The starting design is a nanobody of 112 residues, modelled against an IclR-ED domain-containing protein from Cohnella rhizosphaerae. Residues are numbered sequentially along each chain, without an antibody numbering scheme.

Target sequence: MNGPGFVQFSTQIGQTQMLHNSGVGKALAAYMTDERLTHAIAMHGMPKTTEHTMTSASVFKAFLASVREKGYAIEDEEGEAGIRCIAAPIFDHSGKTAGAIGITALRSELPSISFDAFGKLLQEKASAISGKLGYSDERQERPR

Starting nanobody: EVQLVESGGGLVQAGGSLRLSCVASGIIDDVDIDAWYRQPPGNERDWVATIASDGTQYADSVKGRFTVSRDNAKNTLYLQMNSLEPEDTATYYCWDPFNNIWGQGTLVTVSS

Co-folded model of the target and the binder:
Amino acid sequence: MNGPGFVQFSTQIGQTQMLHNSGVGKALAAYMTDERLTHAIAMHGMPKTTEHTMTSASVFKAFLASVREKGYAIEDEEGEAGIRCIAAPIFDHSGKTAGAIGITALRSELPSISFDAFGKLLQEKASAISGKLGYSDERQERPR
Amino acid sequence: EVQLVESGGGLVQAGGSLRLSCVASGIIDDVDIDAWYRQPPGNERDWVATIASDGTQYADSVKGRFTVSRDNAKNTLYLQMNSLEPEDTATYYCWDPFNNIWGQGTLVTVSS
Repeated sequence: MNGPGFVQFSTQIGQTQMLHNSGVGKALAAYMTDERLTHAIAMHGMPKTTEHTMTSASVFKAFLASVREKGYAIEDEEGEAGIRCIAAPIFDHSGKTAGAIGITALRSELPSISFDAFGKLLQEKASAISGKLGYSDERQERPR
Repeated sequence: EVQLVESGGGLVQAGGSLRLSCVASGIIDDVDIDAWYRQPPGNERDWVATIASDGTQYADSVKGRFTVSRDNAKNTLYLQMNSLEPEDTATYYCWDPFNNIWGQGTLVTVSS
């Protein structure tokens, strides 16, 4: 029970469980096609795990637009009370998501004002990993 | 084994300055020391500042008084603390979020 949490890696592509209430899930969901995302939501639902969990597909999809704009996702006590996560996507050479990297921490150790700083750090690290996978950031279109 | 080692803490009067440093020691190559935190006596650890490529963000309580800098060649993160106040009394920690490594802490005491 320590300082800001654990760096998490997810290398499972296409895993749909807990897309809406985890930082890594949100980072992956933001780059799914609408058809794939809609199917995943229909298959698994959006169960409420805390008072902050998003349970509306339309609200979640609107939130994912902000994830694409910023390049990182915030999960603010939506999976577990008192826990926050920030995550960024990792892309392979074809421009598809290969995974996500995230930080999970206690709410007190990851205050809202720090989100942008840690989000940008995660983007920088994720971009370095993506580059090792052959991803080029010269011209990138979000997959649809 | 990799350790982060903070130094530069000590006793200083209000209005004074201190400069902390945090350096990585050990075998791991890819250590990025990116953040400062502090833990006031009897309290939870609070975020102080995080350095990213496009600049540094600071907690409101230290903005304008504290400055972070990094020497990538020495793998060292610095915290320049000016205009210190008694409320800045805390153990200060640095953090490498990607390897999830914390320093041991350095105590800063600001007397009124």

The nanobody sits against a helical stretch of the target, using both its loops and its framework. Its Ala35, Tyr37, Trp47, Thr50 and Trp95 gather around the target's Phe118, while Asp34, Thr50 and Phe98 meet the neighbouring Leu121. Polar contacts surround this hydrophobic centre. In CDR2, Ser53 and Gln57 hydrogen-bond to the target's Glu124 and Asp116 respectively, and Asp54 forms a salt bridge with its Lys120. Framework residues Tyr37 and Glu44 bond to the target's Glu109 backbone and Ser108, and Asn100 in CDR3 reaches the backbone of its Gly5.

All structures and outcomes described here come from computational prediction, and no binding was measured.

## Variant 1: Y58L and N100V

Together, Y58L and N100V are predicted to be very harmful, leaving no reliable binding pose. Tyr58 has no stable contact to lose, whereas Asn100 hydrogen-bonds to the backbone of the target's Gly5, which a valine side chain cannot do. That loss is a plausible cause, although Tyr58 may also support the nanobody's own structure.

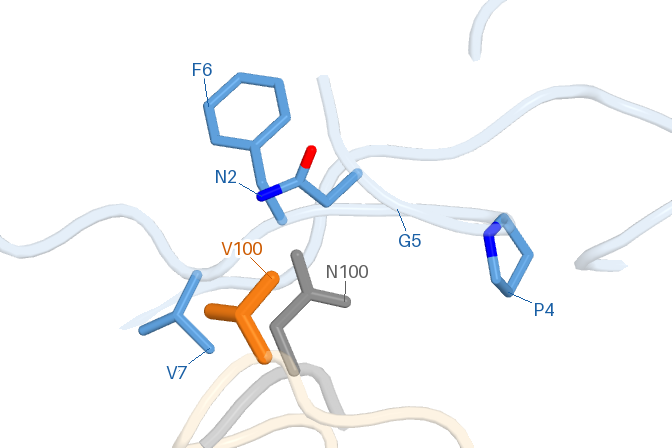
N100V beside the target's Pro4, Gly5 and Phe6, with the old side chain in gray, the new one in orange and target residues in blue. Dashes in these pictures mark polar contacts in a single prediction; some don't hold up in repeat predictions, and the text doesn't count them.

## Variant 2: A52V and Q57H

With A52V and Q57H, the modelled interface improves. Ala52 only grazes the target's Lys120, Leu121 and Glu124, while the larger valine packs against Leu121. His57 keeps the contact with the target's Ala117 but gives up glutamine's hydrogen bond to Asp116, and the binder's Asp54 loses its salt bridge to Lys120. Better hydrophobic packing may outweigh these polar losses, though neither change is tested alone. Both enter the running best.

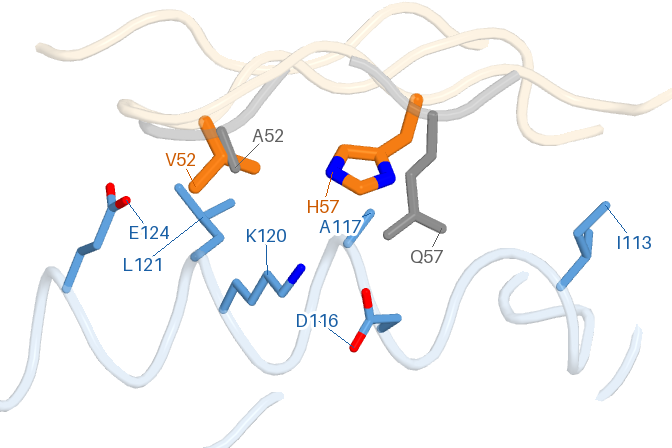
Q57H and A52V with the target's Asp116, Ala117, Lys120 and Leu121.

## Variant 3: T50S

T50S makes the modelled interface deteriorate sharply, and the nanobody can no longer be placed with confidence. In the running best, Thr50 packs against the target's Ala117 and Phe118. Serine retains the hydroxyl but lacks the methyl group, which suggests that this small piece of nonpolar surface matters at the centre of the site.

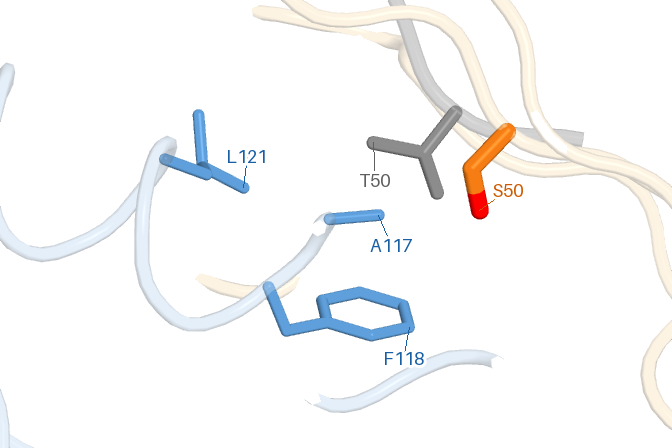
T50S with the target's Ala117, Phe118 and Leu121.

## Variant 4: D30S and D32R

The pair D30S and D32R is predicted to do severe harm, with no dependable pose remaining. In the running best, these CDR1 aspartates form salt bridges with the target's Lys132 and Lys125 respectively. Serine removes one negative charge and arginine reverses the other, so attraction to the lysines probably gives way to repulsion.

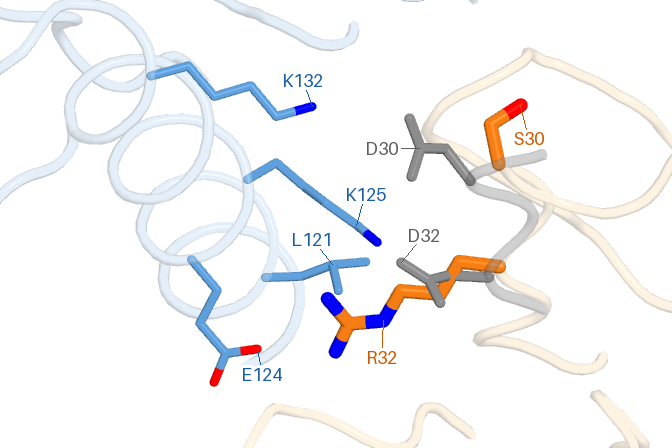
D32R and D30S, overlaid on the earlier design's pose, with the target's Lys125 and Lys132.

## Variant 5: V52I and N100R

When V52I is combined with N100R, the modelled interface deteriorates greatly and its pose becomes uncertain. Val52 rests on the target's Leu121, and Asn100 at this stage lies against its Phe6. Both replacements are larger and arginine adds a charge, so either could disturb the fit.

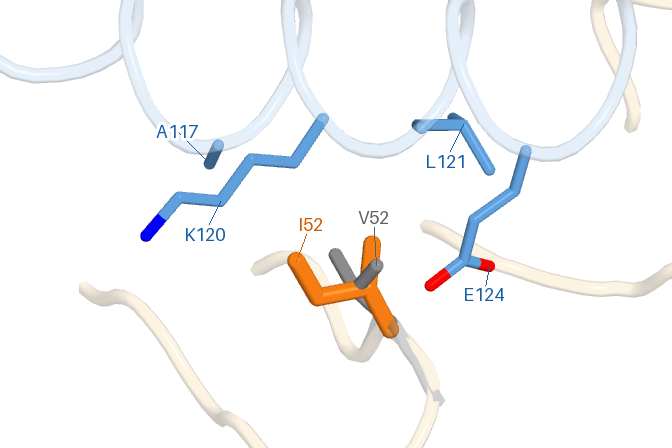
V52I with the target's Ala117, Lys120, Leu121 and Glu124.

## Variant 6: D32E and F98L

D32E and F98L are jointly predicted to be helpful, and both are carried forward. Glutamate preserves the salt bridge to the target's Lys125 using a longer side chain. Leu98 still packs against the target's Ile101 and Lys125 but lacks phenylalanine's contact with Ile129. The contacts alone do not explain the gain, although a longer acid or a smaller hydrophobic residue might fit with less strain.

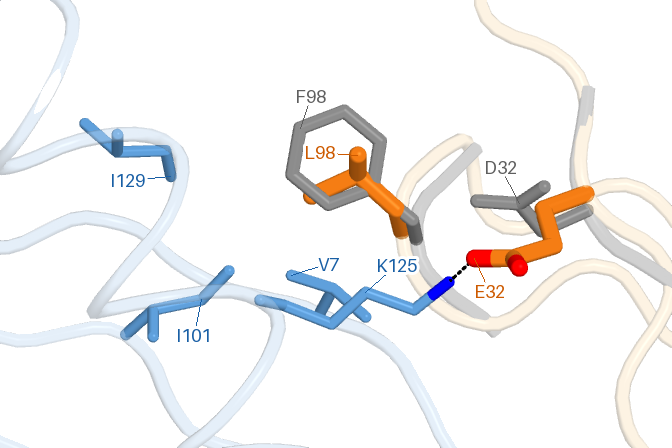
F98L and D32E with the target's Ile101, Lys125 and Ile129.

## Variant 7: E32Y and Y58R

Introducing E32Y and Y58R is predicted to be strongly harmful, and no credible pose emerges. Tyrosine cannot maintain the salt bridge from Glu32 to the target's Lys125. Tyr58 merely brushes the target's Ile113, so the lost charge pair is the more visible explanation, but the arginine may contribute too.

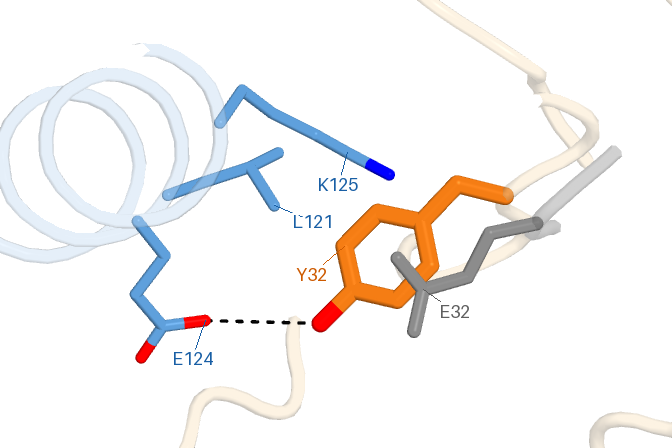
E32Y with the target's Leu121, Glu124 and Lys125.

## Variant 8: G55D and P97R

Under G55D and P97R, the modelled interface deteriorates badly, with no trustworthy placement of the nanobody. Pro97 packs on the target's Leu121, and arginine would bring a positive charge to this hydrophobic spot near Lys125. Gly55 makes no lasting target contact, although replacing a glycine could strain CDR2.

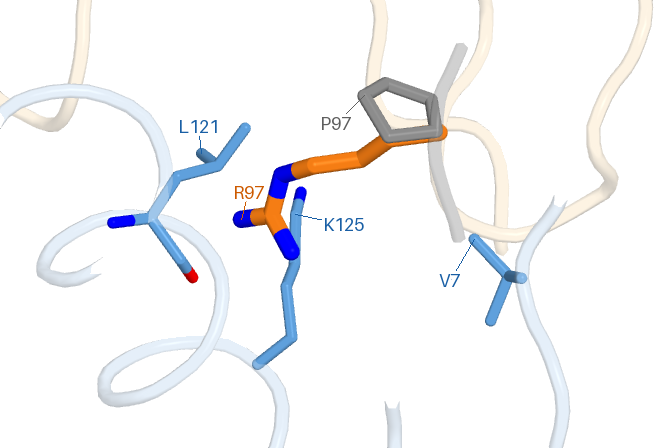
P97R, overlaid on the earlier design's pose, with the target's Val7, Leu121 and Lys125.

## Variant 9: E32I and P97R

Pairing E32I with P97R is also predicted to be very harmful, again without a reliable pose. Isoleucine removes the charge that pairs with the target's Lys125, while arginine replaces the proline lying on its Leu121. Both variants carrying Arg97 fare poorly, but each includes another change that could be responsible.

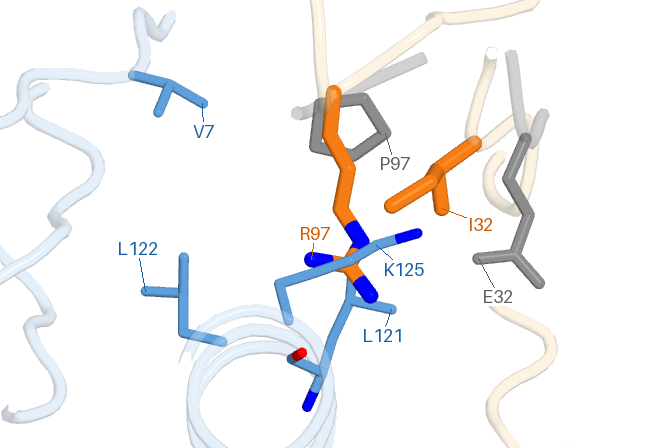
P97R and E32I, overlaid on the earlier design's pose, with the target's Leu121, Leu122 and Lys125.

## Variant 10: S53V

S53V is predicted to be harmful. Ser53 hydrogen-bonds to the target's Glu124 through both its side chain and its backbone, whereas valine only packs against it. Elsewhere, the binder's Arg45 gains a salt bridge to the target's Glu109, and its Asp60 meets Ile113. These additions apparently cannot compensate for leaving the glutamate without its polar partner.

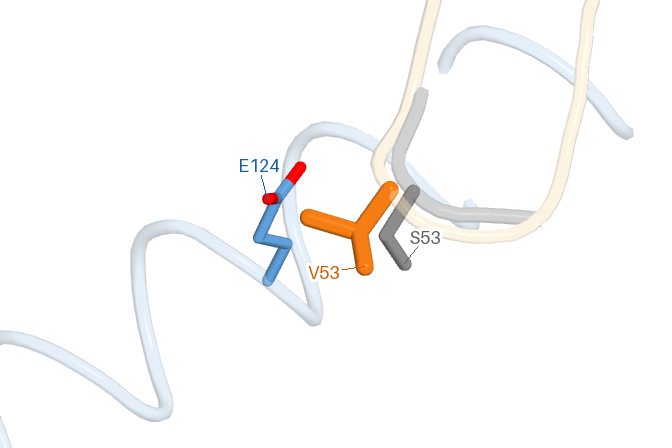
S53V beside the target's Glu124.

## Variant 11: D30L and N100R

The modelled interface deteriorates markedly with D30L and N100R. Leu30 has no stable contact where aspartate paired with the target's Lys132, while Arg100 lies against the target's Phe6 much as asparagine did. The missing salt bridge is the clearest difference, though a cost from arginine cannot be excluded.

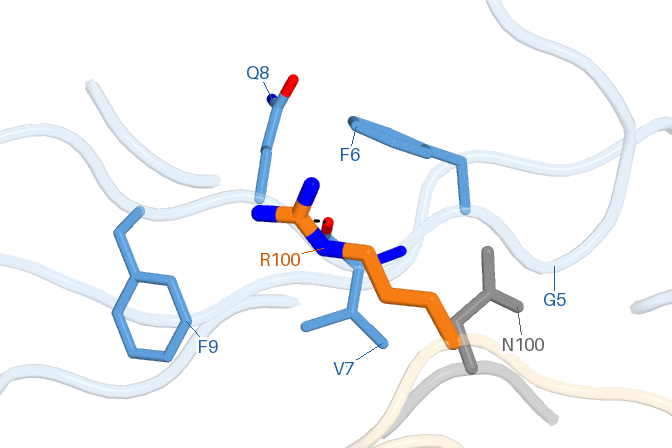
N100R with the target's Gly5, Phe6 and Val7.

## Variant 12: S53P

S53P on its own is predicted to be highly harmful. Like valine, proline touches the target's Glu124 without making the hydrogen bonds of serine. It also lacks a backbone amide hydrogen and constrains the loop, which may explain why the penalty is larger.

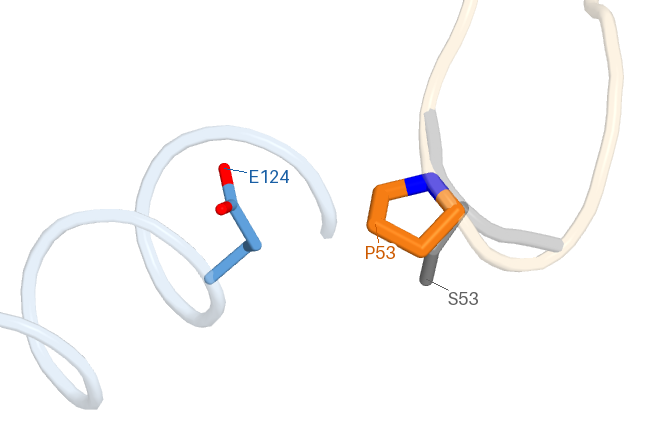
S53P beside the target's Glu124.

## Variant 13: D30Y and V52Y

D30Y together with V52Y causes the modelled interface to deteriorate steeply, leaving the pose unresolved. The first change removes the acid paired with the target's Lys132. The second puts a large ring where valine fits against its Leu121. Lost attraction and crowding are both plausible causes.

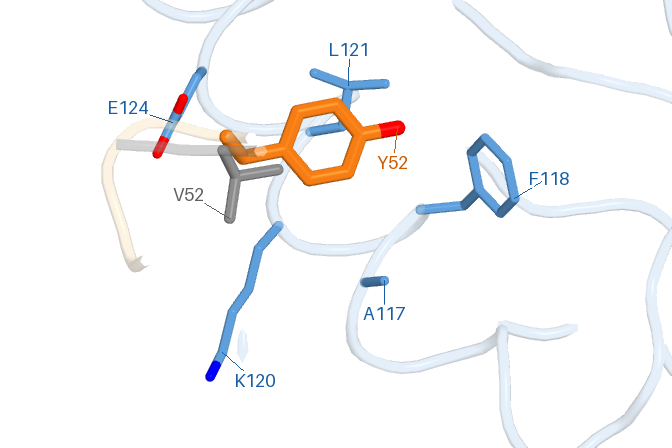
V52Y, overlaid on the earlier design's pose, with the target's Lys120, Leu121 and Glu124.

## Variant 14: V52Y

Taken alone, V52Y is still predicted to be severely harmful, and no convincing pose is found. This change is therefore sufficient to disrupt the model even with Asp30 intact. The space beside the target's Leu121 seems to suit valine but not a much bulkier residue, a reading that also fits the result with isoleucine.

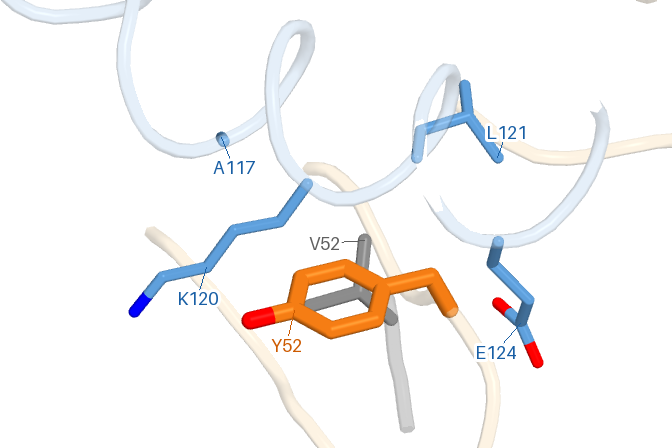
V52Y with the target's Ala117, Lys120, Leu121 and Glu124.

## Variant 15: W95L and L98P

With the CDR3 changes W95L and L98P, the modelled interface deteriorates substantially. Trp95 packs against the target's Gly5, Ile103 and Phe118, whereas leucine makes no persistent contact. Pro98 keeps the contacts with the target's Ile101 and Lys125, and the binder's Arg45 and Trp102 newly touch its Gly3. Losing the large ring probably leaves a gap in the core, though proline may also distort the loop.

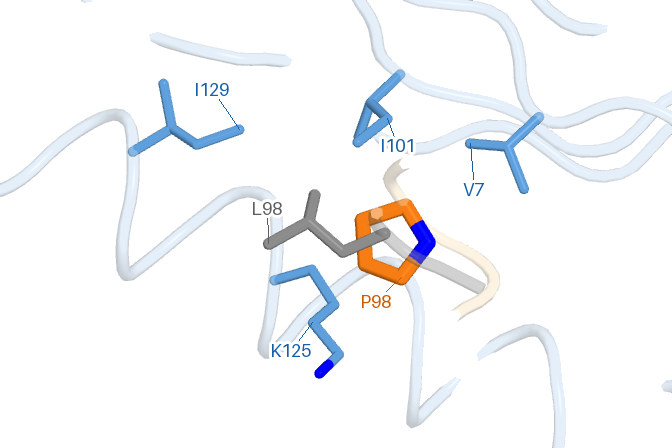
L98P with the target's Val7, Ile101, Lys125 and Ile129.

## Variant 16: P97L

The modelled interface improves with P97L, which joins the running best. Proline packs only on the target's Leu121, while leucine also reaches Ile101, Ile103 and Leu122, apparently filling a hydrophobic recess between helix and strand.

The surrounding contacts adjust as well. The binder's Arg45 and Trp47 gain backbone hydrogen bonds to the target's Ser108, and Asn100 bonds to the backbone of its Gly3. Packing is lost between Thr50 and the target's Ala117, Trp95 and its Gly5, and Leu98 and its Lys125.

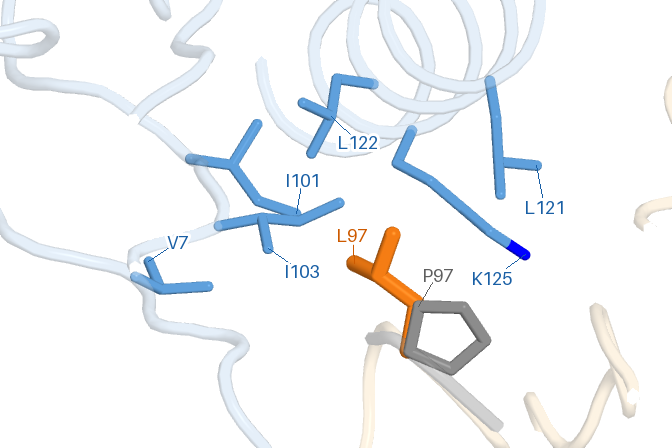
P97L with the target's Ile101, Ile103, Leu121 and Leu122.

## Variant 17: L98W

L98W is predicted to be very harmful. Leu98 now only skims the target's Val7, Ile101 and Ile129, whereas tryptophan packs against Phe9, Ile101, Lys125 and Ile129. Thr50 also regains the target's Ala117, and Leu97 reaches its Val7. However, Ala35 loses the target's Phe118, and Arg45 and Trp47 lose their backbone bonds to Ser108. The ring seems to gain local contact at the expense of the nanobody's overall seating.

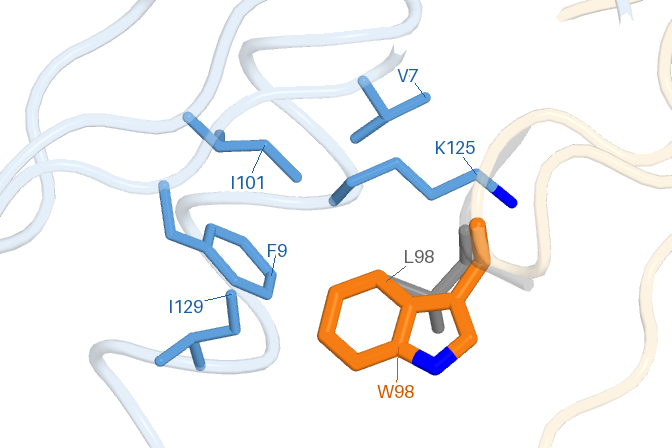
L98W with the target's Phe9, Ile101, Lys125 and Ile129.

## Variant 18: H57L and N100L

Combining H57L and N100L makes the modelled interface deteriorate heavily, and the pose shifts. Leu57 stays on the target's Ala117, but Leu100 trades hydrogen bonds to the target's Gly3 and Gly5 for packing on Phe6 and Val7. Trp47 and Thr50 gain some packing on the helix, while the salt bridge from Asp30 to the target's Lys132 and the backbone bonds to its Ser108 disappear. Asparagine may help to hold the orientation, although its role is not isolated.

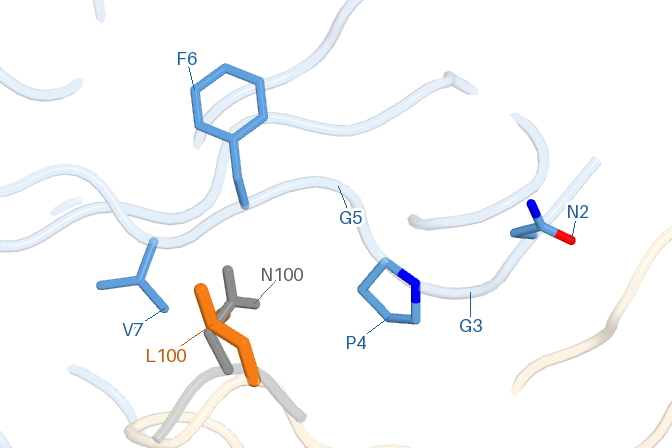
N100L with the target's Gly3, Gly5, Phe6 and Val7.

## What the target asks of a binder

The best design overall is variant 16, carrying D32E, A52V, Q57H, P97L and F98L. Its interface is confidently modelled and is predicted to be far better than that of the starting design.

Final nanobody: EVQLVESGGGLVQAGGSLRLSCVASGIIDDVEIDAWYRQPPGNERDWVATIVSDGTHYADSVKGRFTVSRDNAKNTLYLQMNSLEPEDTATYYCWDLLNNIWGQGTLVTVSS

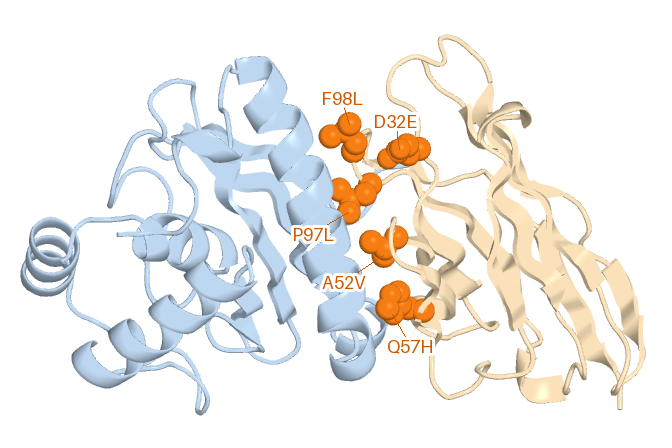
The whole final complex, with the target in pale blue, the binder in pale orange and side chains that differ from the start as orange spheres.

The predictions favor a closely fitted hydrophobic centre. The target's Phe118 is covered by the binder's Ala35, Tyr37, Trp47, Thr50 and Trp95, where threonine is preferred to serine and the large ring at 95 appears valuable. Leucine at binder position 97 suits the recess formed by the target's Ile101, Ile103, Leu121 and Leu122, the only gain traced to a single change. Moderate size is favored at binder positions 52 and 98, here valine and leucine.

Around this centre, the models favor acids at binder positions 30 and 32, facing the target's Lys132 and Lys125, and a small hydrogen-bond donor at 53 for its Glu124. Asparagine at 100 suits the target's N-terminal backbone, and the framework supplies bonds to its Ser108 and Glu109. The evidence for the acids and the asparagine comes from paired changes and is less certain.

The predictions argue against bulky rings at binder positions 52 and 98, trimming Thr50 and placing nonpolar residues at 53. More tentatively, they disfavor shrinking Trp95, removing the CDR1 acids, replacing Asn100 or Tyr58, and bringing a positive charge to position 97.